# Mutational analysis of a minibinder against a DUF2140 family protein

The target is a DUF2140 family protein from Bacillaceae. Its binding site spans an exposed strand and neighbouring helices and loops, combining hydrophobic surface with several basic side chains.

Target sequence: MFNKWKERLEEVSVNGLSIPISSQMLERVFRLKAKEVQNLKAEITEDFVSLSGTVKVKKMMFEKDIPIKIVLKPLRIEKRTIIMELVKVKPMDIGLINQKLLNKPPFAEYRERTIRLDLDAWDAVRRIPFGQFKSFEMKKDAIVVKVWI

The starting design is a 65-residue minibinder whose third helix supplies most of the interface.

Starting sequence: SDEEMDQRVLAGPSPEELGAMSDEELERAWGEAFWRYSKRKLARQMKEVPPEIRRRLLGPPDDEQ

Folding the sequences together gives this model.
């Protein structure tokens, strides 16, 4: 038998534990890493992660604030990295601009239409005693990540 | 409720304290808030495990002196 808690630890080793990564946390991190986007907001739905805000465009002697929206689709997890597809960018989806906005190493690597979000870029995530994420589920306002001991 | 307390922990320092922080200080404070939030979530999922074992895996609970 004989100890219920050892059975629970064994279940955790197989099934994993759940940690929600909230839209608030993504918003906090992107506000630090993508400062060129003003009033950055993060939204998580059952299907997508969206980042929105405004970017200043300077031309000649004047500036204009352009609202932008970036839609990402999480595809999979590799170790402690979330892999996402760039679905669209409004108002214009331009590769060089997308690169500048989304490629923020070591936190986020953007290449072509793919973003690799490295959660190990945060010391607090490295302190979690789990080496790899098992899977994820999209929910309103959170990505729920399964982790194992 | 547990969810309300989890959200308070995730919020971290007050807006005034956050407004006074450098980027490096903000990153550390939000990382610490996320770690404490995560510990609470994980500990509840391990409630059938003795506190001594949970402490070994997750470190001391935030409520401990």
């Amino acid at each position: 038998m004989f100890n219920k808690w050892k059975e629970r630890l064994e279940e955790v080793s197989v099934n994993g534990l759940s940690i929600p990564i909230s839209s608030q946390m993504l918003e906090r991190v992107f506000r630090l890493k993508a400062k060129e986007v003003q009033n950055l907001k993060a939204e998580i739905t059952e299907d997508f992660v969206s980042l929105s805000g405004t970017v200043k465009v300077k031309k000649m002697m004047f500036e204009k604030d352009i609202p932008i929206k970036i839609v990402l689709k999480p595809l999979r997890i590799e170790k402690r990295t979330i892999i996402m597809e760039l679905v669209k960018v409004k108002p214009m989806d331009i590769g060089l601009i997308n690169q500048k906005l989304l490629n923020k190493p070591p936190f986020a690597e953007y290449r072509e239409r793919t973003i690799r979000l490295d959660l190990d870029a945060w010391d607090a995530v490295r302190r979690i005693p789990f080496g790899q994420f098992k899977s994820f589920e999209m929910k309103k306002d959170a990505i729920v990540v399964k982790v194992w001991i | 409720s547990d969810e309300e307390m989890d959200q308070r922990v995730l919020a971290g320092p007050s807006p005034e304290e956050l407004g006074a922080m450098s980027d490096e200080e903000l990153e550390r404070a939000w990382g610490e808030a996320f770690w404490r939030y995560s510990k609470r979530k994980l500990a509840r999922q391990m409630k059938e495990v003795p506190p001594e074992i949970r402490r070994r895996l997750l470190g001391p609970p935030d409520d401990e002196q």

All structures and binding effects are computed rather than measured, and may be mistaken. Each design is made from, and compared with, the best one so far, called the reference. Mutations are always in the binder.

## Design 1

It would seem that Trp35 to Val, Lys41 to Ile and Met46 to Trp leave predicted affinity far lower. In the starting design, Trp35 lies against target Arg127, Ile128 and Pro129, while Lys41 and Met46 meet target Pro20 and Leu17, respectively. The variant cannot be placed reliably. Valine may be too small to cover the surface under Trp35, although the other mutations could contribute.

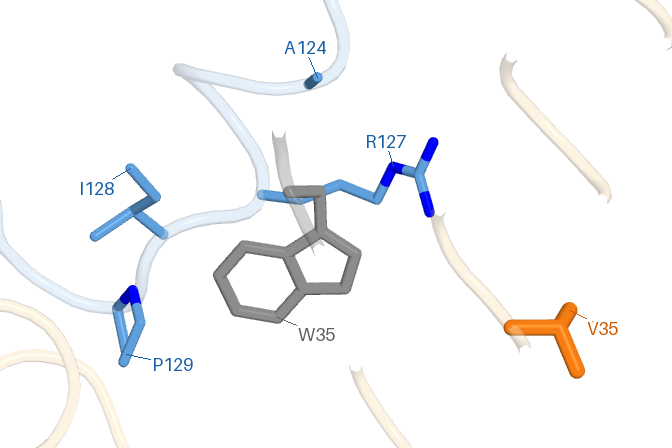
Trp35 to Val, overlaid on the reference pose, with the old side chain gray, the new one orange and target Ala124, Arg127, Ile128 and Pro129 blue. In every panel, a dashed line is a polar contact in that particular model; the description keeps to bonds found in a majority of the models.

## Design 2

Against the target, Gly31 to Asn, Ser38 to Trp and Lys41 to Ile make for a far better predicted binder. All sit in the third helix. Where Ser38 meets only target Ile19, Trp38 also reaches Met25, Trp122, Ala124, Val125 and Ile128, and hydrogen-bonds to the Pro20 backbone. An indole plausibly suits this pocket because it offers a broad nonpolar surface together with a hydrogen-bond donor.

Gly31 only grazes target Ala124, whereas Asn31 rests against Asp123 and Ala124 and hydrogen-bonds to their backbone. Ile41 keeps the contact that lysine makes with target Pro20. The new contacts point to positions 31 and 38, though neither is tested alone. This design becomes the reference, with all three mutations carried forward.

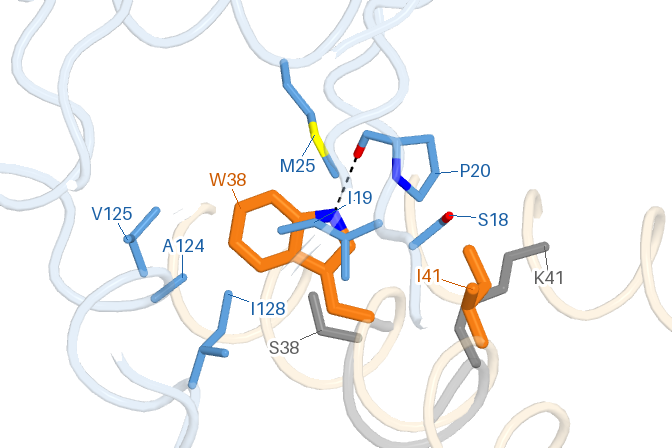
Ser38 to Trp and Lys41 to Ile, with target Ile19, Pro20, Met25, Ala124, Val125 and Ile128.

## Design 3

Computed against the reference, Pro15 to Asp, Asn31 to Gly and Ile41 to Lys are strongly negative for binding. Gly31 gives up the hydrogen bonds to target Asp123 and Ala124, and binder Trp38 loses target Trp122. Lys41 still meets target Pro20, and position 15 has no persistent contact in either form. Removing Asn31 is the likeliest cause, and keeping Trp38 is not enough to offset these mutations.

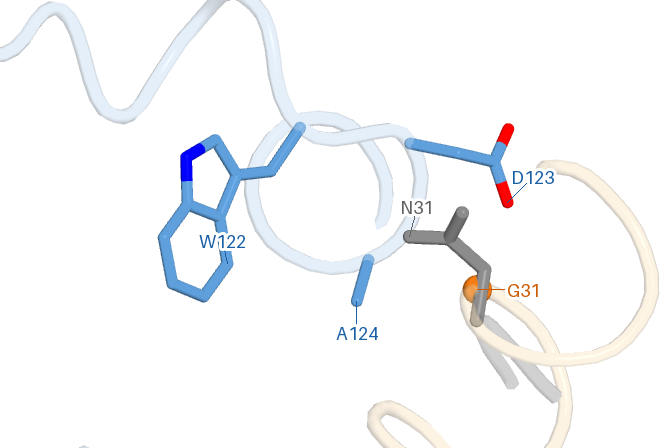
Asn31 to Gly, beside target Trp122, Asp123 and Ala124.

## Design 4

Following Asn31 to Leu, Tyr37 to Lys and Ile53 to Val, predicted binding is sharply reduced. No dependable complex emerges, so any explanation rests on the reference contacts. A leucine side chain cannot reproduce the hydrogen bonds of Asn31, lysine removes an aromatic ring from target Pro20 and Met25, and valine has less reach toward target Leu9.

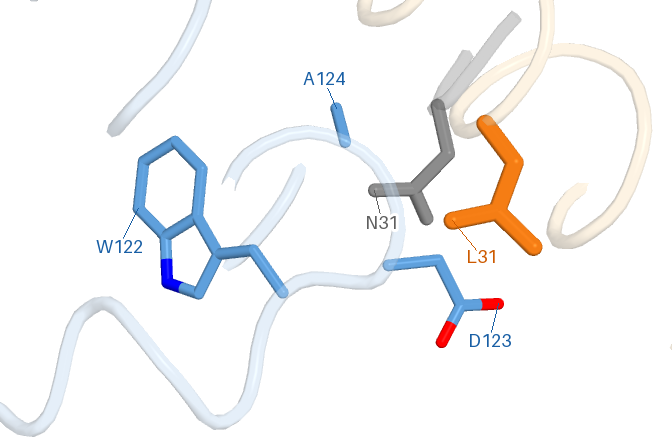
Asn31 to Leu, overlaid on the reference pose near target Trp122, Asp123 and Ala124.

## Design 5

The modelled outcome of Glu27 to Gln, Gln45 to Met and Arg56 to Lys is a large loss of target engagement, with the binder's position uncertain. In the reference, Glu27 forms a salt bridge with target Lys33, and Gln45 hydrogen-bonds to the backbone of target Ser18. Their replacements remove the charge and the donor, respectively, which may explain the loss. Arg56 only brushes target Trp5.

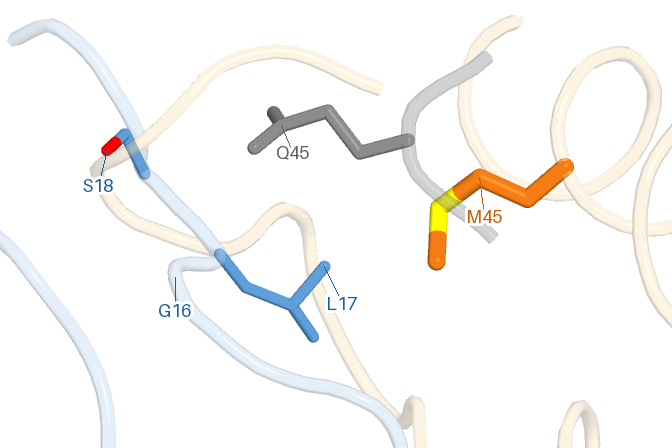
Gln45 to Met, overlaid on the reference pose near target Gly16, Leu17 and Ser18.

## Design 6

For Leu10 to Tyr, Ile53 to Leu and Leu57 to Val, the model expects binding to fall. In the first helix, Tyr10 still lies against target Gln24 and Met25, but its backbone no longer hydrogen-bonds to Arg28. In the fourth, Leu53 scarcely reaches target Leu9, and Val57 trades target Pro129 for Phe130. Binder Trp38 also loses target Ile128. New contacts with target Trp5 and Arg8 apparently do not compensate.

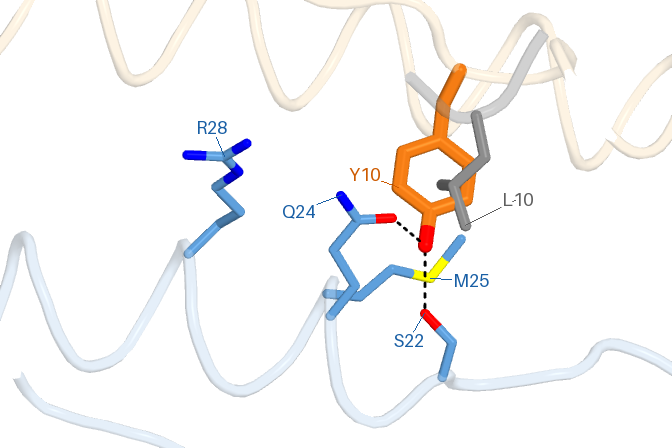
Leu10 to Tyr, with target Ser22, Gln24, Met25 and Arg28.

## Design 7

It would seem that Asp23 to Trp, Glu32 to Pro and Phe34 to Tyr leave computed affinity much lower, without a well-defined complex. The acids that pair with target Lys35 and Arg127 are both removed, and proline probably distorts the third helix. Tyrosine also adds a hydroxyl where Phe34 sits among target Met25, Arg28, Val29 and Trp122. These effects cannot be separated.

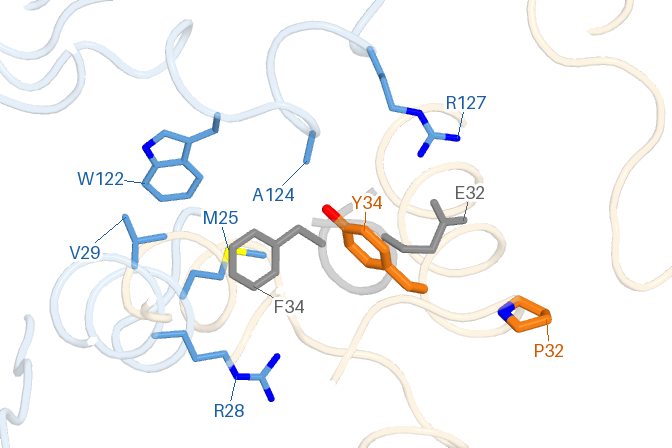
Phe34 to Tyr and Glu32 to Pro, overlaid on the reference pose near target Met25, Val29, Trp122 and Arg127.

## Design 8

Asn31 to Arg, Phe34 to Leu and Met46 to Pro make for a far worse predicted binder, whose placement is unresolved. Arginine may be too long for the backbone site that Asn31 occupies, and leucine offers less surface than Phe34. Proline replaces the side chain touching target Leu17 and could unsettle the end of the third helix.

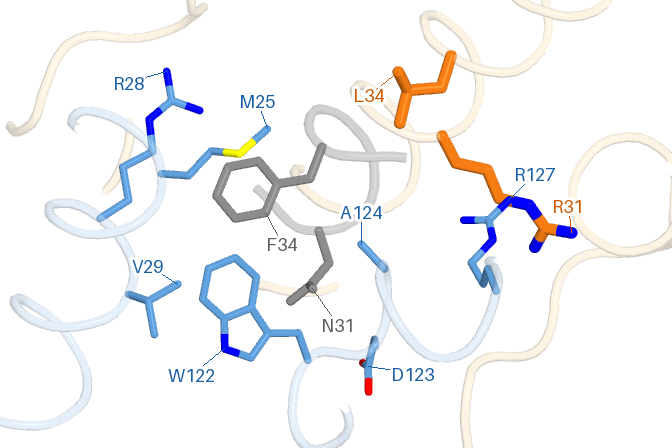
Phe34 to Leu and Asn31 to Arg, overlaid on the reference pose near target Met25, Val29, Trp122, Asp123 and Ala124.

## Design 9

Computed against the reference, Ala11 to Phe, Ile41 to Thr and Glu52 to Ile are strongly negative for binding. Phe11 gains contact with target Gln24 and a backbone hydrogen bond to Arg28, but binder Leu10 and Phe34 lose those respective partners. The smaller, more polar Thr41 hardly reaches target Pro20, and position 52 stays off the interface. Poorer coverage of Pro20 and disturbed packing near the first helix are both plausible causes.

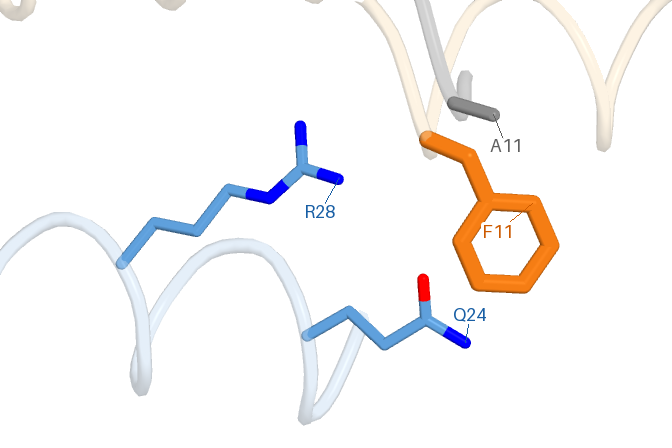
Ala11 to Phe, beside target Gln24 and Arg28.

## Design 10

Following Leu10 to Gln, Glu32 to Ala and Leu42 to Thr, modelled binding is greatly reduced, and no trustworthy arrangement is found. Alanine cannot keep the salt bridge to target Arg127. Polar side chains also replace Leu10, against target Gln24 and Met25, and Leu42, against target Leu17 and Ile19, probably weakening hydrophobic packing.

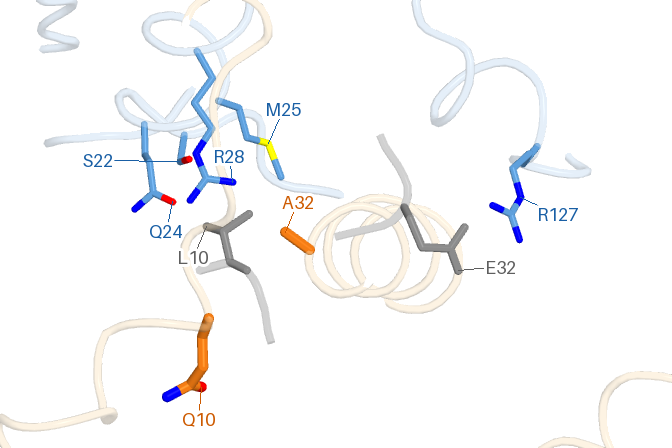
Leu10 to Gln and Glu32 to Ala, overlaid on the reference pose near target Gln24, Met25, Arg28 and Arg127.

## Design 11

The predicted outcome of Leu26 to Lys, Trp30 to Phe and Val49 to Trp is an improvement in target engagement. In the loop after the third helix, Val49 only skims target Val12 and Val14, whereas Trp49 settles against Leu9, Val12, Leu17 and Ile149. The larger ring appears to reach a hydrophobic patch that valine leaves mostly uncovered.

Lys26 gains a contact with target Leu32, Phe30 preserves those of tryptophan with Arg28 and Leu32, and binder Gln45 loses target Leu17. Trp49 is the likeliest contributor but is not isolated. All three mutations are carried forward in the new reference.

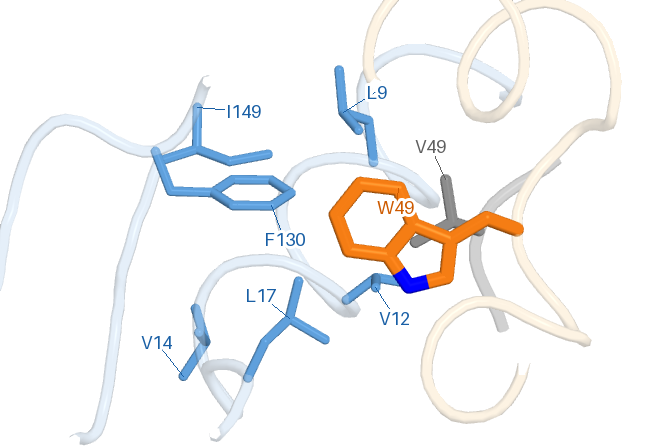
Val49 to Trp, among target Leu9, Val12, Val14, Leu17, Phe130 and Ile149.

## Design 12

For Asn31 to Gly, Trp38 to Ser and Trp49 to Val, the model expects binding to fall steeply. Each restores a starting residue, and the binder shifts on the target. Gly31 loses the hydrogen bonds to the target backbone, Ser38 merely grazes target Ile19 and Phe130, and Val49 meets target Arg8 and Leu9 instead of the wider patch. This supports the joint importance of the replaced residues without ranking them.

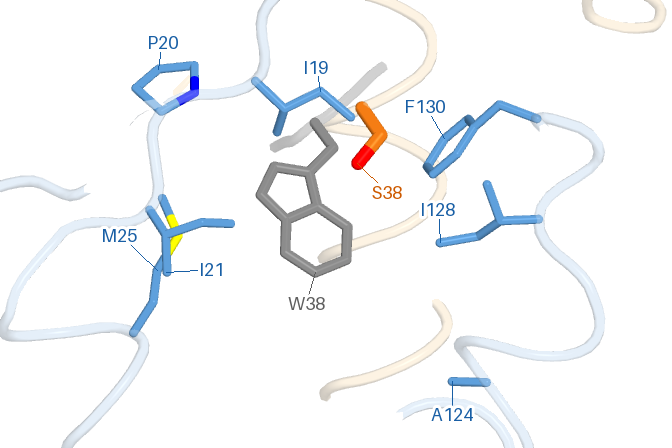
Trp38 to Ser, with target Ile19, Pro20, Met25, Ala124, Ile128 and Phe130.

## Design 13

It would seem that Glu27 to Leu, Pro50 to Ala and Leu57 to Pro leave predicted affinity far lower, with no reliable binding geometry. Leucine cannot form the salt bridge to target Lys33. Proline may disrupt the fourth helix where Leu57 covers target Pro129 and Phe130. Pro50 has little contact with the target, although it could help shape the loop carrying Trp49.

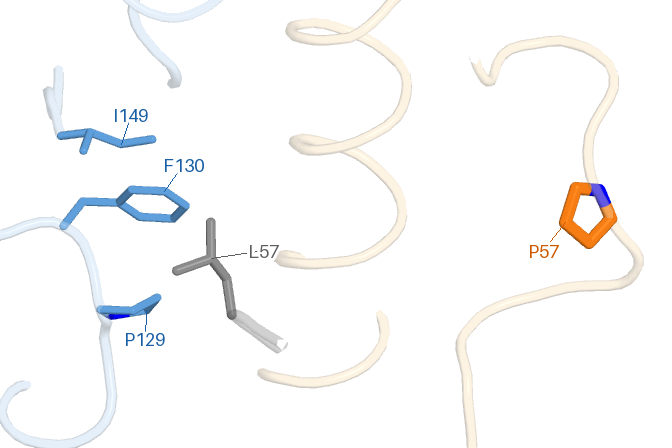
Leu57 to Pro, overlaid on the reference pose near target Pro129, Phe130 and Ile149.

## Design 14

Against the target, Asn31 to Glu, Ile41 to Trp and Glu48 to Lys make for a much worse modelled binder that cannot be positioned with confidence. Glutamate lacks the amide donor of asparagine and would bring negative charge near target Asp123. Tryptophan may crowd target Pro20. Glu48 has no lasting target contact, so the contacts say little about its mutation.

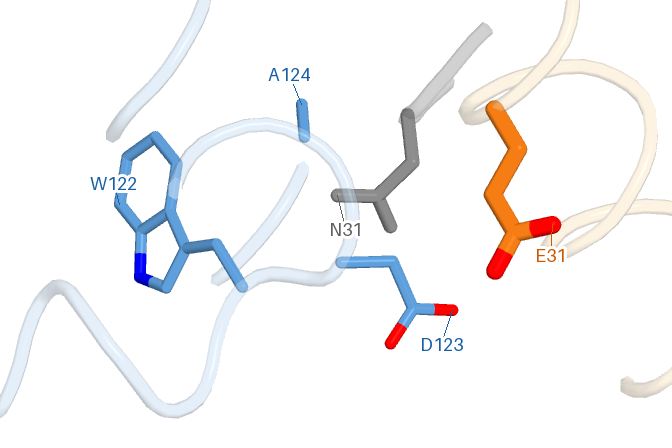
Asn31 to Glu, overlaid on the reference pose near target Trp122, Asp123 and Ala124.

## Design 15

Computed against the reference, Leu10 to Arg, Glu27 to Asp and Leu42 to Asp are strongly negative for binding, and the complex is poorly defined. Asp42 would place a charge against target Leu17, Ile19 and Phe130, which is probably costly. Arg10 could repel target Arg28, and the shorter Asp27 may reach target Lys33 less easily.

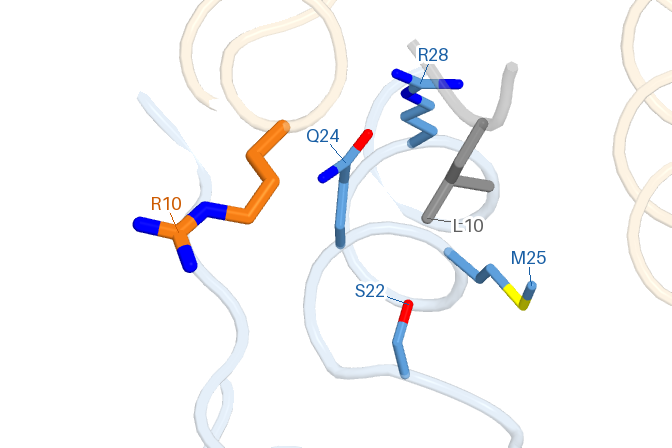
Leu10 to Arg, overlaid on the reference pose near target Ser22, Gln24, Met25 and Arg28.

## Design 16

Following Pro15 to Asp, Phe30 to Trp and Trp49 to Pro, predicted binding is reduced. Position 15 remains away from the interface, and Trp30 retains target Arg28 and Leu32. Pro49, however, leaves the hydrophobic patch altogether. Binder Leu42 and Met46 also lose target Phe130, and binder Lys26 loses target Leu32. Vacating the patch is the most direct explanation, consistent with design 11.

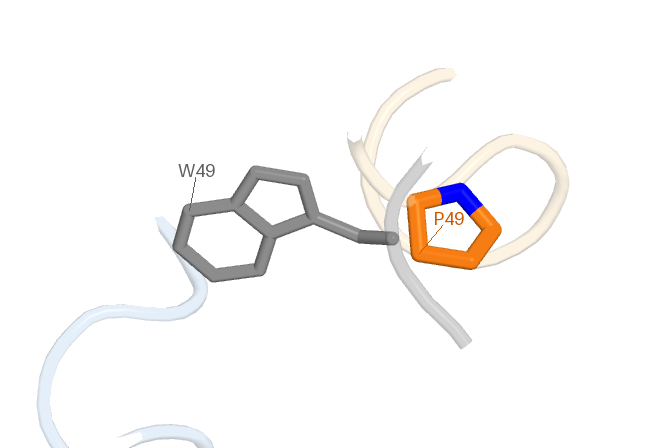
Trp49 to Pro, with the reference binder overlaid on the new pose and no target residue close enough to draw.

## Design 17

The computed outcome of Ala33 to Phe, Phe34 to Tyr and Ile41 to Pro is a large loss of engagement, without a credible bound structure. Proline probably disrupts the third helix opposite target Pro20, while Phe33 adds bulk near target Arg28. The Tyr34 hydroxyl may fit poorly by target Val29 and Trp122, but as in design 7, an accompanying proline obscures its effect.

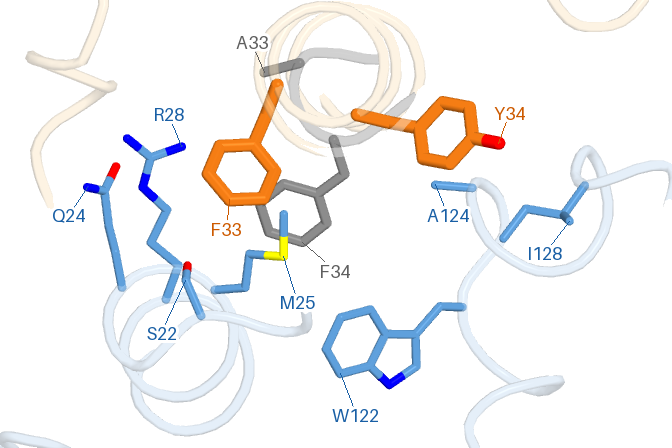
Phe34 to Tyr and Ala33 to Phe, overlaid on the reference pose near target Gln24, Met25, Arg28 and Trp122.

## What the predictions favor

Design 11 is the best overall, with a confidently modelled interface and far better predicted binding than the starting design. It carries Leu26 to Lys, Trp30 to Phe, Gly31 to Asn, Ser38 to Trp, Lys41 to Ile and Val49 to Trp.

Final sequence: SDEEMDQRVLAGPSPEELGAMSDEEKERAFNEAFWRYWKRILARQMKEWPPEIRRRLLGPPDDEQ

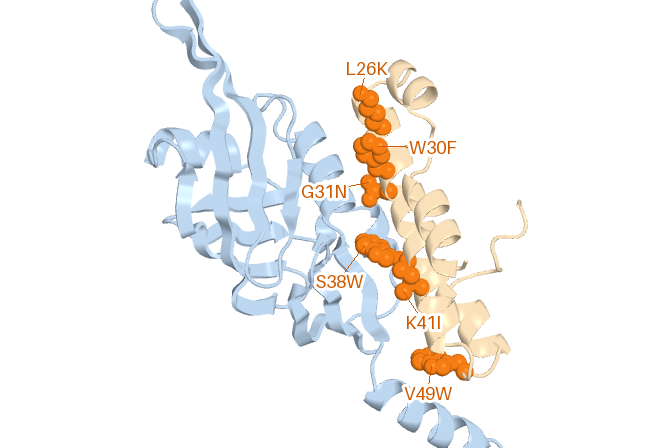
The final complex, with the target pale blue, the binder pale orange and side chains that differ from the start as orange spheres.

Because mutations come in groups, preferences at single positions are inferences. The predictions favor large aromatic side chains at two hydrophobic sites: binder Trp38 among target Ile19, Met25, Trp122 and Ile128, and binder Trp49 on target Leu9, Val12, Leu17 and Ile149. They also favor a small amide, Asn31, that hydrogen-bonds to the target backbone at Asp123 and Ala124.

Around these anchors, the favored binder keeps aromatic rings at positions 30, 34, 35 and 37, and nonpolar chains at 10, 41, 42, 46 and 57. Its Gln45 hydrogen-bonds to the target strand, while its Asp23, Glu27 and Glu32 pair with target Lys35, Lys33 and Arg127, respectively. The predictions argue against shrinking the aromatic anchors, replacing Asn31, removing those acids, putting polar or charged groups on the hydrophobic face, and introducing proline into the interface helices.